Designing a minibinder against Ivy

A methionine sits in the binding site of Ivy, the inhibitor of vertebrate lysozyme, with small nonpolar residues beside it and a run of lysines and arginines nearby. This Ivy comes from the Cyanobacteriota/Melainabacteria group, and the sequence may cover just one domain.

Target: MKTIKAFAVLGLLSILNACSGSAVAAENYPFEIKKANRAALRTYQKIVPATYMAMPWIYTLEGTSPPMSITKFKGKDFYYGSVCMPHNCGGNTVIFLIAKDASSAYGLLCSDSLTKGKEVEFGAHDDAAKKLMEKQLAN

Starting 85-residue binder: MLEELYPVSYNGRTFSIDIAAILREAARYAKRRGMRLDTDEELSKAVRSFLDYLEDKGLDSDDVARVFTPSALAYLKREYERLPA

This is the structural model for those sequences.
Amino acid sequence: MKTIKAFAVLGLLSILNACSGSAVAAENYPFEIKKANRAALRTYQKIVPATYMAMPWIYTLEGTSPPMSITKFKGKDFYYGSVCMPHNCGGNTVIFLIAKDASSAYGLLCSDSLTKGKEVEFGAHDDAAKKLMEKQLAN
Amino acid sequence: MLEELYPVSYNGRTFSIDIAAILREAARYAKRRGMRLDTDEELSKAVRSFLDYLEDKGLDSDDVARVFTPSALAYLKREYERLPA
């Protein structure tokens, strides 16, 4: 068993059609939000510009990433993390803040290939959210 | 590209679907609902609304989202402009 989350994803790798333990689905990595909290991912997806919807690392957060964290922002728990472009991680990053209660989301894309290295905010502008996401870009 | 078939999941089965047909349906959908496609924000809202509609019909909206490349979005806007109000 290769996955670090073998307990939380017990049976998924074995094509365990009987294993429907989504109640214990892991949410340590951005790509896990889809299964663990679909409503929250939906809220994020609603702010992603159409130009980026065809890119899974931006639209569904299915890309190269470290573990994300849960941070308190505006009095609520948020998923807070980053994803970079598979096979071209340097200079191609999206940062996200997604409320666990699915009430709101923010995104910040900085990509050499897509935004010419400029920051592009997803959703309504919020200075505090932008600054928090920029801290991830600072390394 | 527009002539390519694209696999989508529907009720647990995979179907091949014409990319151009998906884009024409998206244009008709937006027109019927009175959605404008003039700004990037308007375009994004229309595409998201269409994807939600498809998911309600049993299609995996994340699979269909991959169809909406920049060239596909341009085609969508052209089809939308051809349709009567």

Every structure and outcome here is computed rather than measured. Each variant is built from, and compared with, the best design so far, called the template. All edits are in the binder.

At the start, the binder's Ser44, Val47, Arg48 and Leu73 meet the target between Lys46 and Met53. Its Glu55, Ser61 and Asp62 face Ivy's Lys34, Arg38 and Arg42, while its Ala65 and Arg66 rest on Ivy's Tyr59 and Pro56.

Problem: Is Asp18 to Glu expected to enhance or reduce affinity?

Solution: Neither, so the template stays. The edit lengthens an acidic side chain in the second strand. The pose shifts, but neither residue makes steady contact with Ivy.

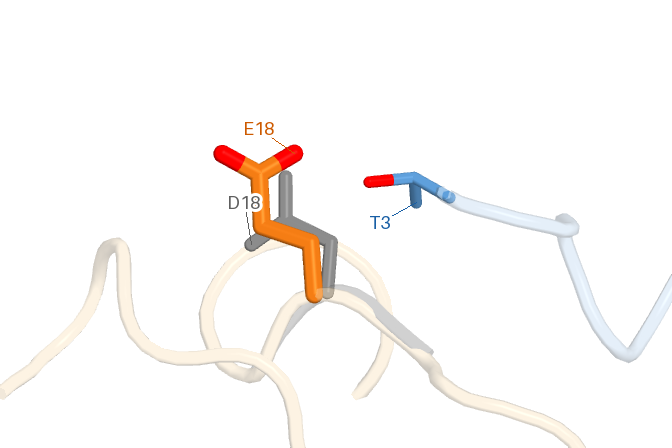
Asp18 to Glu near the target's Thr3, with the old binder laid onto the new pose, the old side chain gray, the new one orange and the target blue. Throughout, dashed lines are the polar contacts of just the one model drawn; the text goes by what most predictions agree on, which may be fewer bonds.

Problem: Does Leu5 to Glu bring about stronger binding than the template's?

Solution: Yes, stronger binding is predicted, and Glu5 is carried forward. This first-strand position has no lasting target contact before or after. Elsewhere, the binder's Asp62 gains a salt bridge to Ivy's Arg42, so the benefit may be indirect.

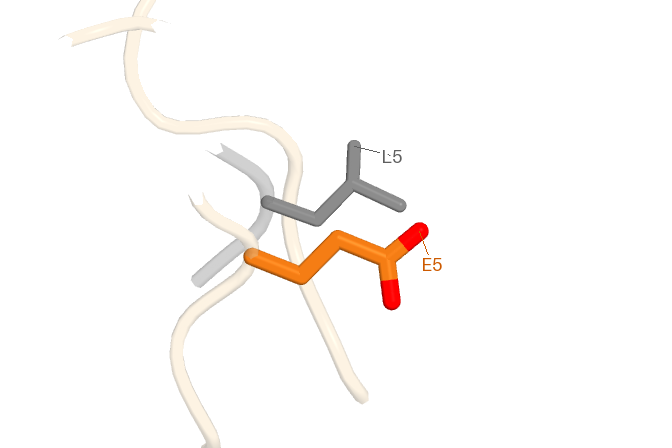
Leu5 to Glu, with no target residue near enough to draw.

Problem: Do Leu54 to Met and Asp56 to Glu render the binder less effective?

Solution: No, it is predicted to be more effective, and both edits join the template. These conservative changes in the second helix involve no steady contact with Ivy, leaving the gain unexplained.

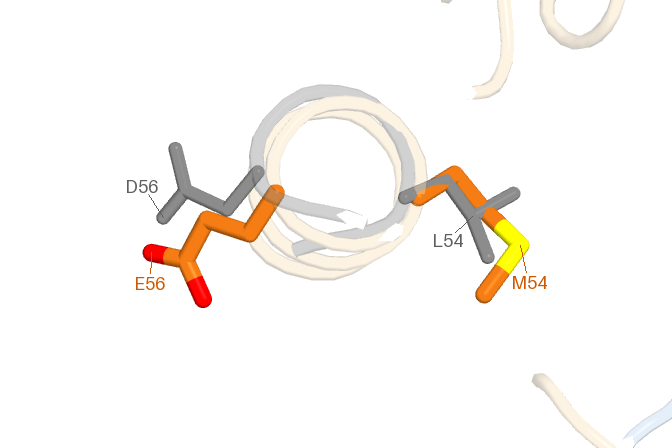
Leu54 to Met and Asp56 to Glu, with the old binder laid onto the new pose and no target residue in range.

Problem: Does the Thr14 to Leu variant hold onto the target as well as before?

Solution: Yes, about as well in the model, and the template is unchanged. Neither the polar nor the greasy side chain engages Ivy from this spot in the second strand.

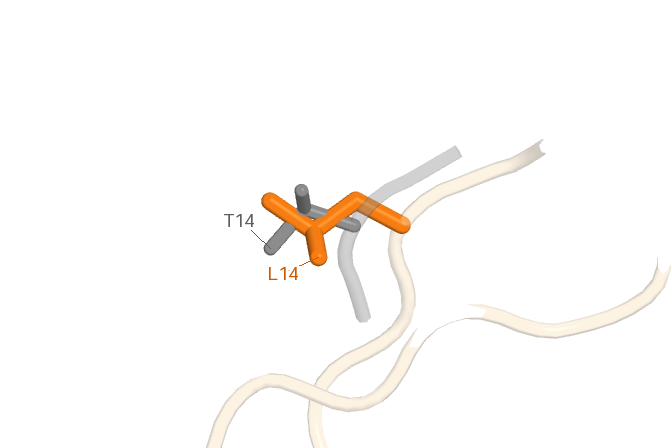
Thr14 to Leu, with no target residue nearby.

Problem: Can you tell whether Tyr10 to Gln with Arg66 to Tyr improves or worsens binding?

Solution: It greatly worsens predicted binding and is dropped. Position 10, in the first strand, stays off the interface. In the third helix, Arg66 lies against Ivy's Pro56 and forms a salt bridge with its Glu62. Tyrosine touches the target's Ala54, Pro56 and Tyr59 and hydrogen-bonds to its Thr60 and Glu62, while the binder's Ala65 loses Ivy's Met53. The wider contact may not repay the lost charge pair, though Gln10 could also contribute.

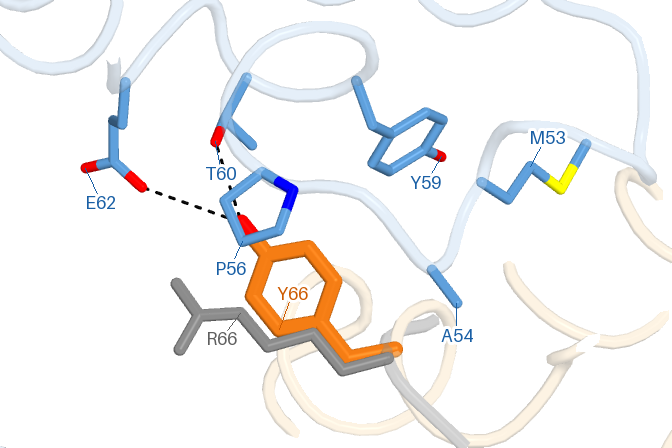
Arg66 to Tyr among the target's Ala54, Pro56, Tyr59, Thr60 and Glu62.

Problem: Are Asn11 to Gly and Met54 to Leu expected to enhance or reduce affinity?

Solution: They are expected to reduce it, and neither is kept. Loop position 11 and helical position 54 make no steady target contact, yet the pose moves and the binder's Ala65 leaves Ivy's Met53. The contacts do not show which edit is responsible.

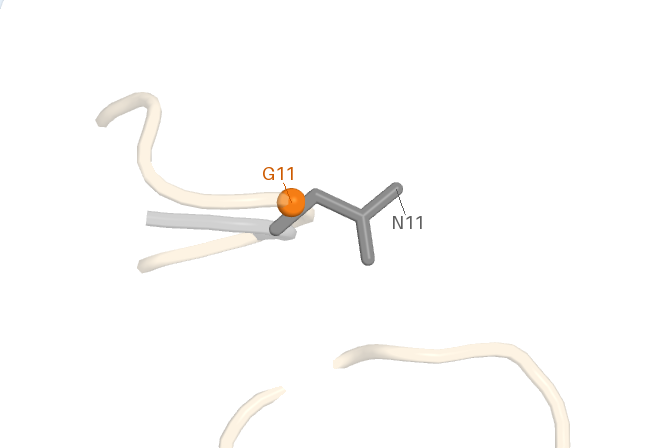
Asn11 to Gly, with the old binder laid onto the new pose and no target residue in range.

Problem: Do Asp60 to Asn and Ala65 to Leu bring about stronger binding?

Solution: No, modelled binding weakens sharply, so the template stands. Loop position 60 loses its charge but has no steady partner either way. Ala65, in the third helix, fits against Ivy's Met53 and Tyr59, whereas leucine keeps only Tyr59. The pose shifts: the binder's Asp62 loses Ivy's Gln45 and Thr60, and its Ser44 trades the backbone of Ivy's Ala50 for that of Gln45 and Val48. Leucine may be too bulky here.

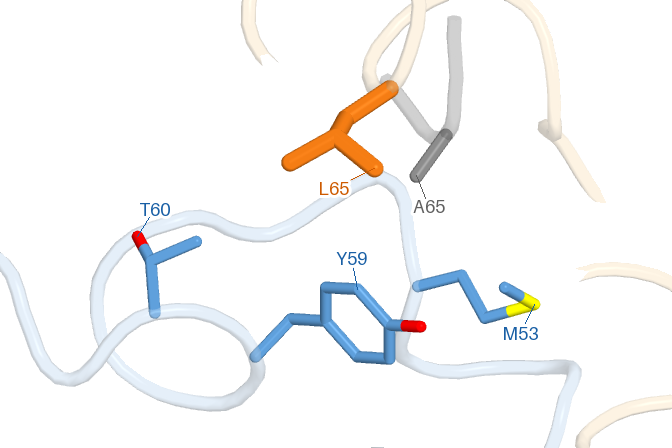
Ala65 to Leu beside the target's Met53, Tyr59 and Thr60.

Problem: Does Ser44 to Thr render the binder less effective?

Solution: No, it is predicted to be about equally effective, and serine stays. Both residues hydrogen-bond from the second helix to the backbone of Ivy's Ala50. Threonine also touches the target's Pro49 as the pose shifts. Keeping the hydroxyl probably makes the swap tolerable.

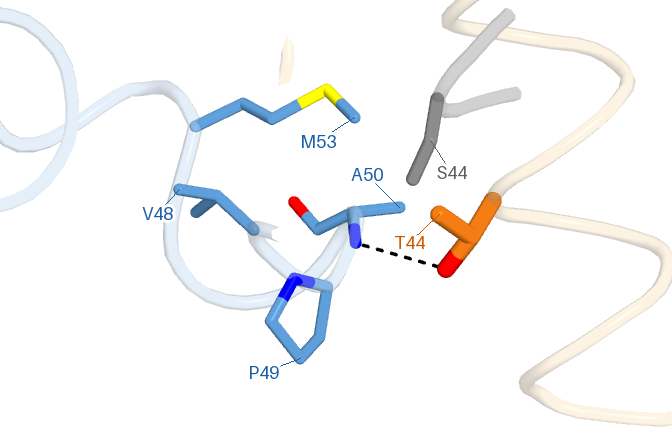
Ser44 to Thr beside the target's Val48, Pro49, Ala50 and Met53.

Problem: With Val47 to Thr and Ala65 to Met, does the variant hold on as well as before?

Solution: No, its predicted hold is much weaker, and it is discarded. Val47, in the second helix, covers Ivy's Ala50 and Met53, but the more polar threonine retains only Met53. Methionine at 65 leaves the target's Met53 and reaches its Pro56, Tyr59 and Thr60. The binder's Asp62 again loses Ivy's Gln45 and Thr60, hinting that bulk at 65 disturbs the helix, though Thr47 may share the cost.

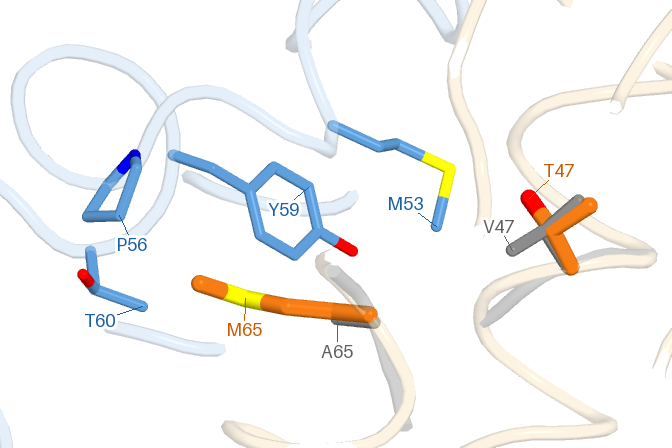
Val47 to Thr and Ala65 to Met near the target's Met53, Pro56, Tyr59 and Thr60, with the old binder laid onto the new pose.

Problem: Can you tell whether Ser16 to Thr with Ala74 to Glu improves or worsens binding?

Solution: The pair looks neutral in the prediction and is not adopted. These positions, in the second strand and fourth helix, have no lasting contact with Ivy in either form.

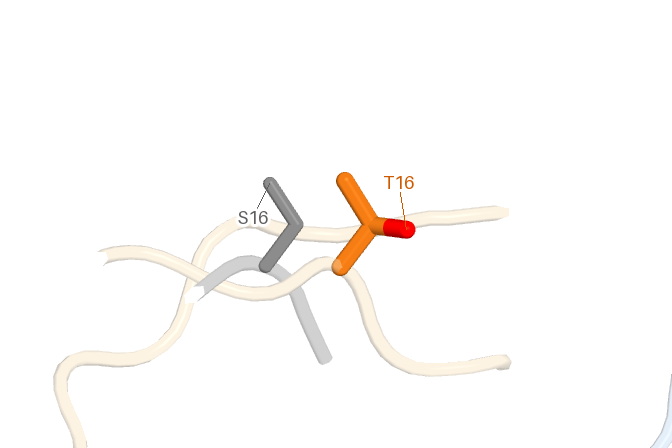
Ser16 to Thr, with no target residue close enough to show.

Problem: Are Val47 to Phe and Leu73 to Phe expected to enhance or reduce affinity?

Solution: They are expected to reduce it greatly, so both are dropped. Phe47 still meets Ivy's Ala50 and Met53, but Phe73, in the fourth helix, only grazes the Ala50 that leucine lies against. The pose shifts, and although the binder's Glu55 regains its starting salt bridge to Ivy's Arg38, Ser44 loses its hydrogen bond to the target's Ala50. The rings may crowd this patch.

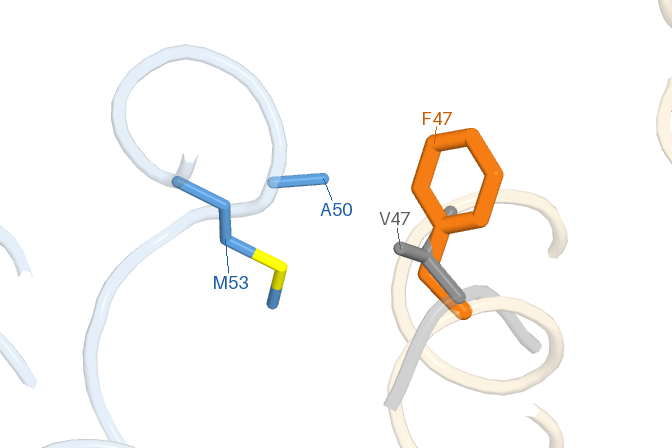
Val47 to Phe against the target's Ala50 and Met53.

Problem: Do Lys57 to Thr and Ala65 to Ser bring about stronger binding?

Solution: No, predicted binding weakens, and the template remains. Position 57, in the second helix, stays off the interface. Ser65 keeps contact with Ivy's Tyr59 but replaces packing against its Met53 with a hydrogen bond to that residue's backbone. The pose moves, and the binder's Glu55 pairs with Ivy's Arg38. A hydroxyl may suit this nonpolar spot less well than a methyl, although Thr57 is not ruled out.

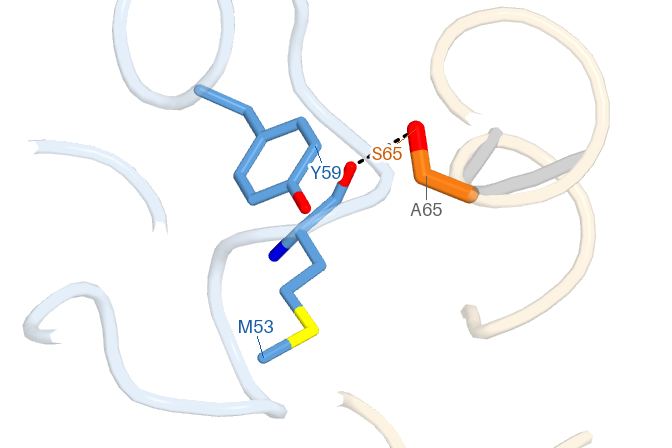
Ala65 to Ser beside the target's Met53 and Tyr59.

Problem: Do Arg48 to Phe and Ser49 to Ala render the binder less effective?

Solution: No, it is predicted to be more effective, and both second-helix edits enter the template. Position 49 has no steady target contact. Arg48 touches Ivy's Lys46 and Met53 and hydrogen-bonds to the Lys46 backbone, while phenylalanine lies along the target's Arg42, Gln45 and Lys46. The ring plausibly covers the hydrocarbon parts of these side chains while removing a positive charge from a positive surface.

The binder also gains salt bridges from Glu55 to Ivy's Arg38 and from Asp60 to Ivy's Lys34, and its Ser61 hydrogen-bonds to that same Arg38. The binder's Ala65 loses Ivy's Met53, so that contact appears dispensable.

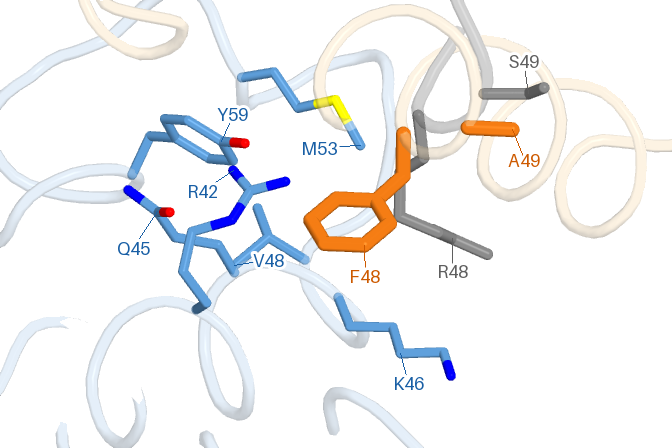
Arg48 to Phe and Ser49 to Ala, with the target's Arg42, Gln45, Lys46 and Met53.

Problem: With Ser44 to Thr and Arg66 to Glu, does the variant hold on as well as before?

Solution: No, it holds far less well in the model and is set aside. Thr44 keeps the contact with Ivy's Pro49 and the hydrogen bond to its Ala50, though it no longer nestles against Ala50. Glu66 still touches the target's Pro56 but loses the salt bridge to its Glu62. Since Thr44 alone is neutral on the earlier template, putting an acid near another acid is the likelier cause.

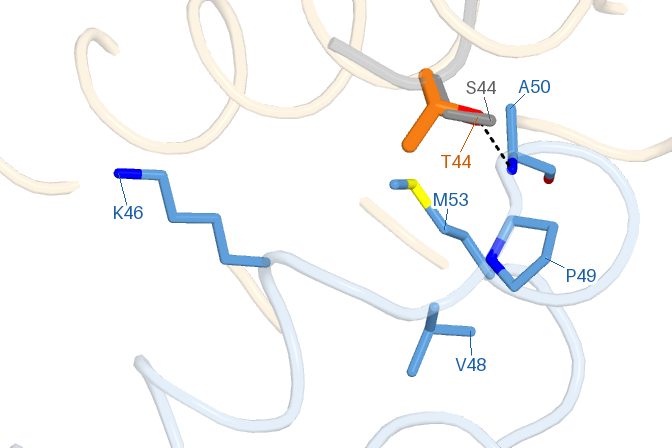
Ser44 to Thr near the target's Val48, Pro49, Ala50 and Met53.

Problem: Can you tell whether Leu2 to Asn with Asp18 to Asn improves or worsens binding?

Solution: Neither; computed binding is about the same, and the template stays. Loop position 2 and strand position 18 have no steady partner on Ivy before or after.

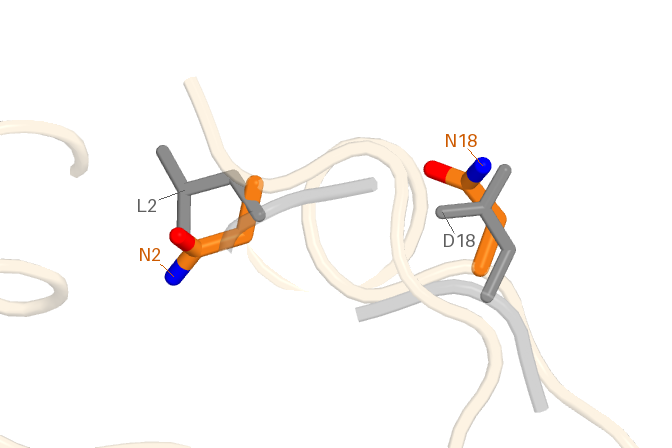
Leu2 to Asn and Asp18 to Asn, with no target residue nearby.

Problem: Are Glu55 to Tyr and Arg66 to Phe expected to enhance or reduce affinity?

Solution: A large reduction is expected, and the variant is dropped. It has no reliable pose, so its contacts are unknown. In the template, Glu55 of the second helix pairs with Ivy's Arg38, and Arg66 with Ivy's Glu62. Uncharged rings can form neither salt bridge, which may explain the loss.

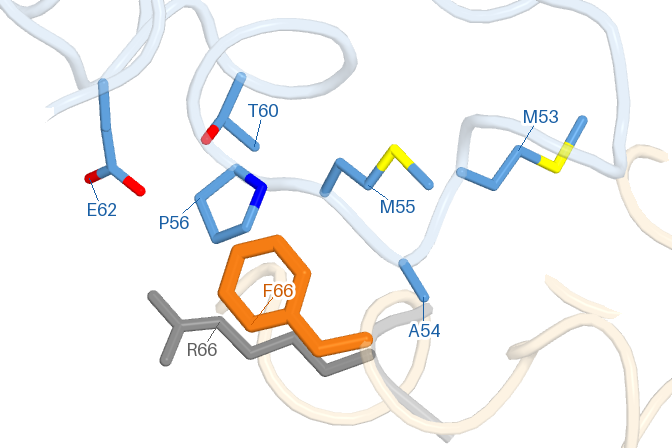
Arg66 to Phe near the target's Ala54, Pro56, Thr60 and Glu62, with the variant laid onto the earlier pose.

Problem: Do Ser44 to Ala and Leu73 to Ile bring about stronger binding?

Solution: No, predicted binding is far weaker, and neither is kept. Alanine lacks the hydroxyl that bonds to Ivy's Ala50 backbone and only brushes the target's Val48, Ala50 and Met53. Ile73 keeps Ivy's Ala50 and adds its Thr51. The missing hydrogen bond is the more obvious suspect, though the edits are not separated.

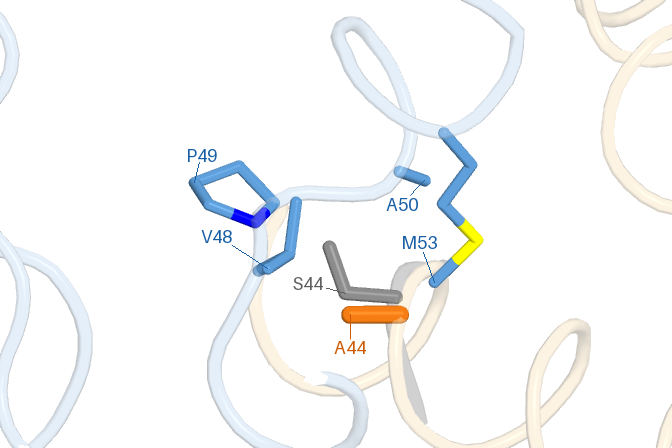
Ser44 to Ala beside the target's Val48, Pro49, Ala50 and Met53.

Problem: Do Glu55 to Tyr and Arg66 to Trp render the binder less effective?

Solution: Yes, far less effective by prediction, so the template stands. Again the binder cannot be placed with confidence. Tryptophan, like phenylalanine, lacks a charge for Ivy's Glu62, but both variants also carry Tyr55, so either position could be responsible.

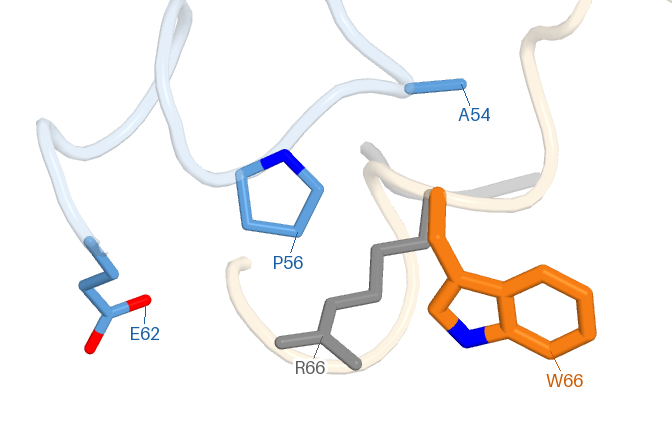
Arg66 to Trp near the target's Ala54, Pro56 and Glu62.

Problem: With Asp60 to Ile and Asp62 to Leu, does the variant hold on as well as before?

Solution: No, its predicted hold is far poorer, its pose is uncertain, and it is discarded. In the template, Asp60 pairs with Ivy's Lys34. Asp62, in the third helix, bridges to the target's Lys34 and Arg38, hydrogen-bonds to its Gln45 and touches its Thr60. Hydrocarbon side chains presumably leave those charged and polar groups without partners.

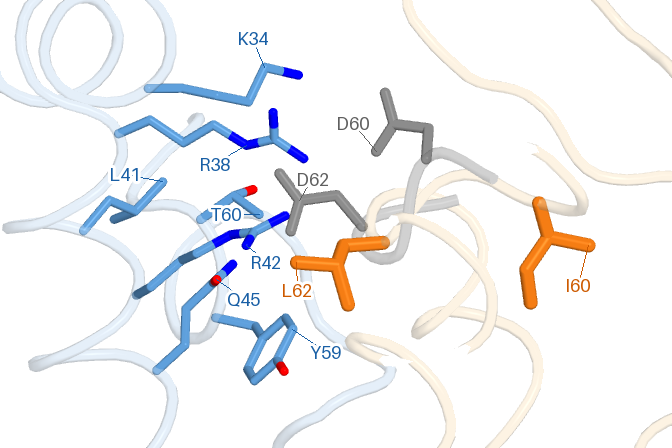
Asp60 to Ile and Asp62 to Leu among the target's Lys34, Arg38, Arg42, Gln45 and Thr60.

The best design overall carries Leu5 to Glu, Arg48 to Phe, Ser49 to Ala, Leu54 to Met and Asp56 to Glu. It is predicted to bind far better than the start, with a confidently modelled interface.

Final binder: MLEEEYPVSYNGRTFSIDIAAILREAARYAKRRGMRLDTDEELSKAVFAFLDYMEEKGLDSDDVARVFTPSALAYLKREYERLPA

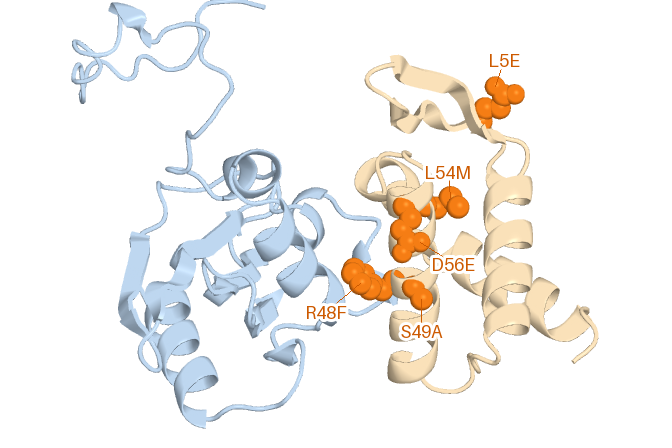
The whole final complex, with the target pale blue, the binder pale orange and side chains that differ from the start as orange spheres.

Against Ivy's Lys34, Arg38 and Arg42, the predictions favor acids at binder positions 52, 55, 60 and 62, supported by a hydrogen-bonding Ser61. They also favor phenylalanine over arginine at 48, at least alongside Ala49, and arginine at 66 opposite Ivy's Glu62.

Around the target's Ala50, Met53 and Tyr59, they favor a small hydroxyl-bearing residue at binder position 44, the aliphatic Leu43, Val47 and Leu73, and alanine at 65. Edits away from the interface are often neutral, although some help or hurt for reasons the contacts leave unclear.

The changes to avoid mostly come from paired edits, so each is an inference: removing the hydroxyl at 44, placing rings at 47 and 73, making 65 larger or polar, reversing the charge at 66, and trading salt-bridging residues for greasy or aromatic ones.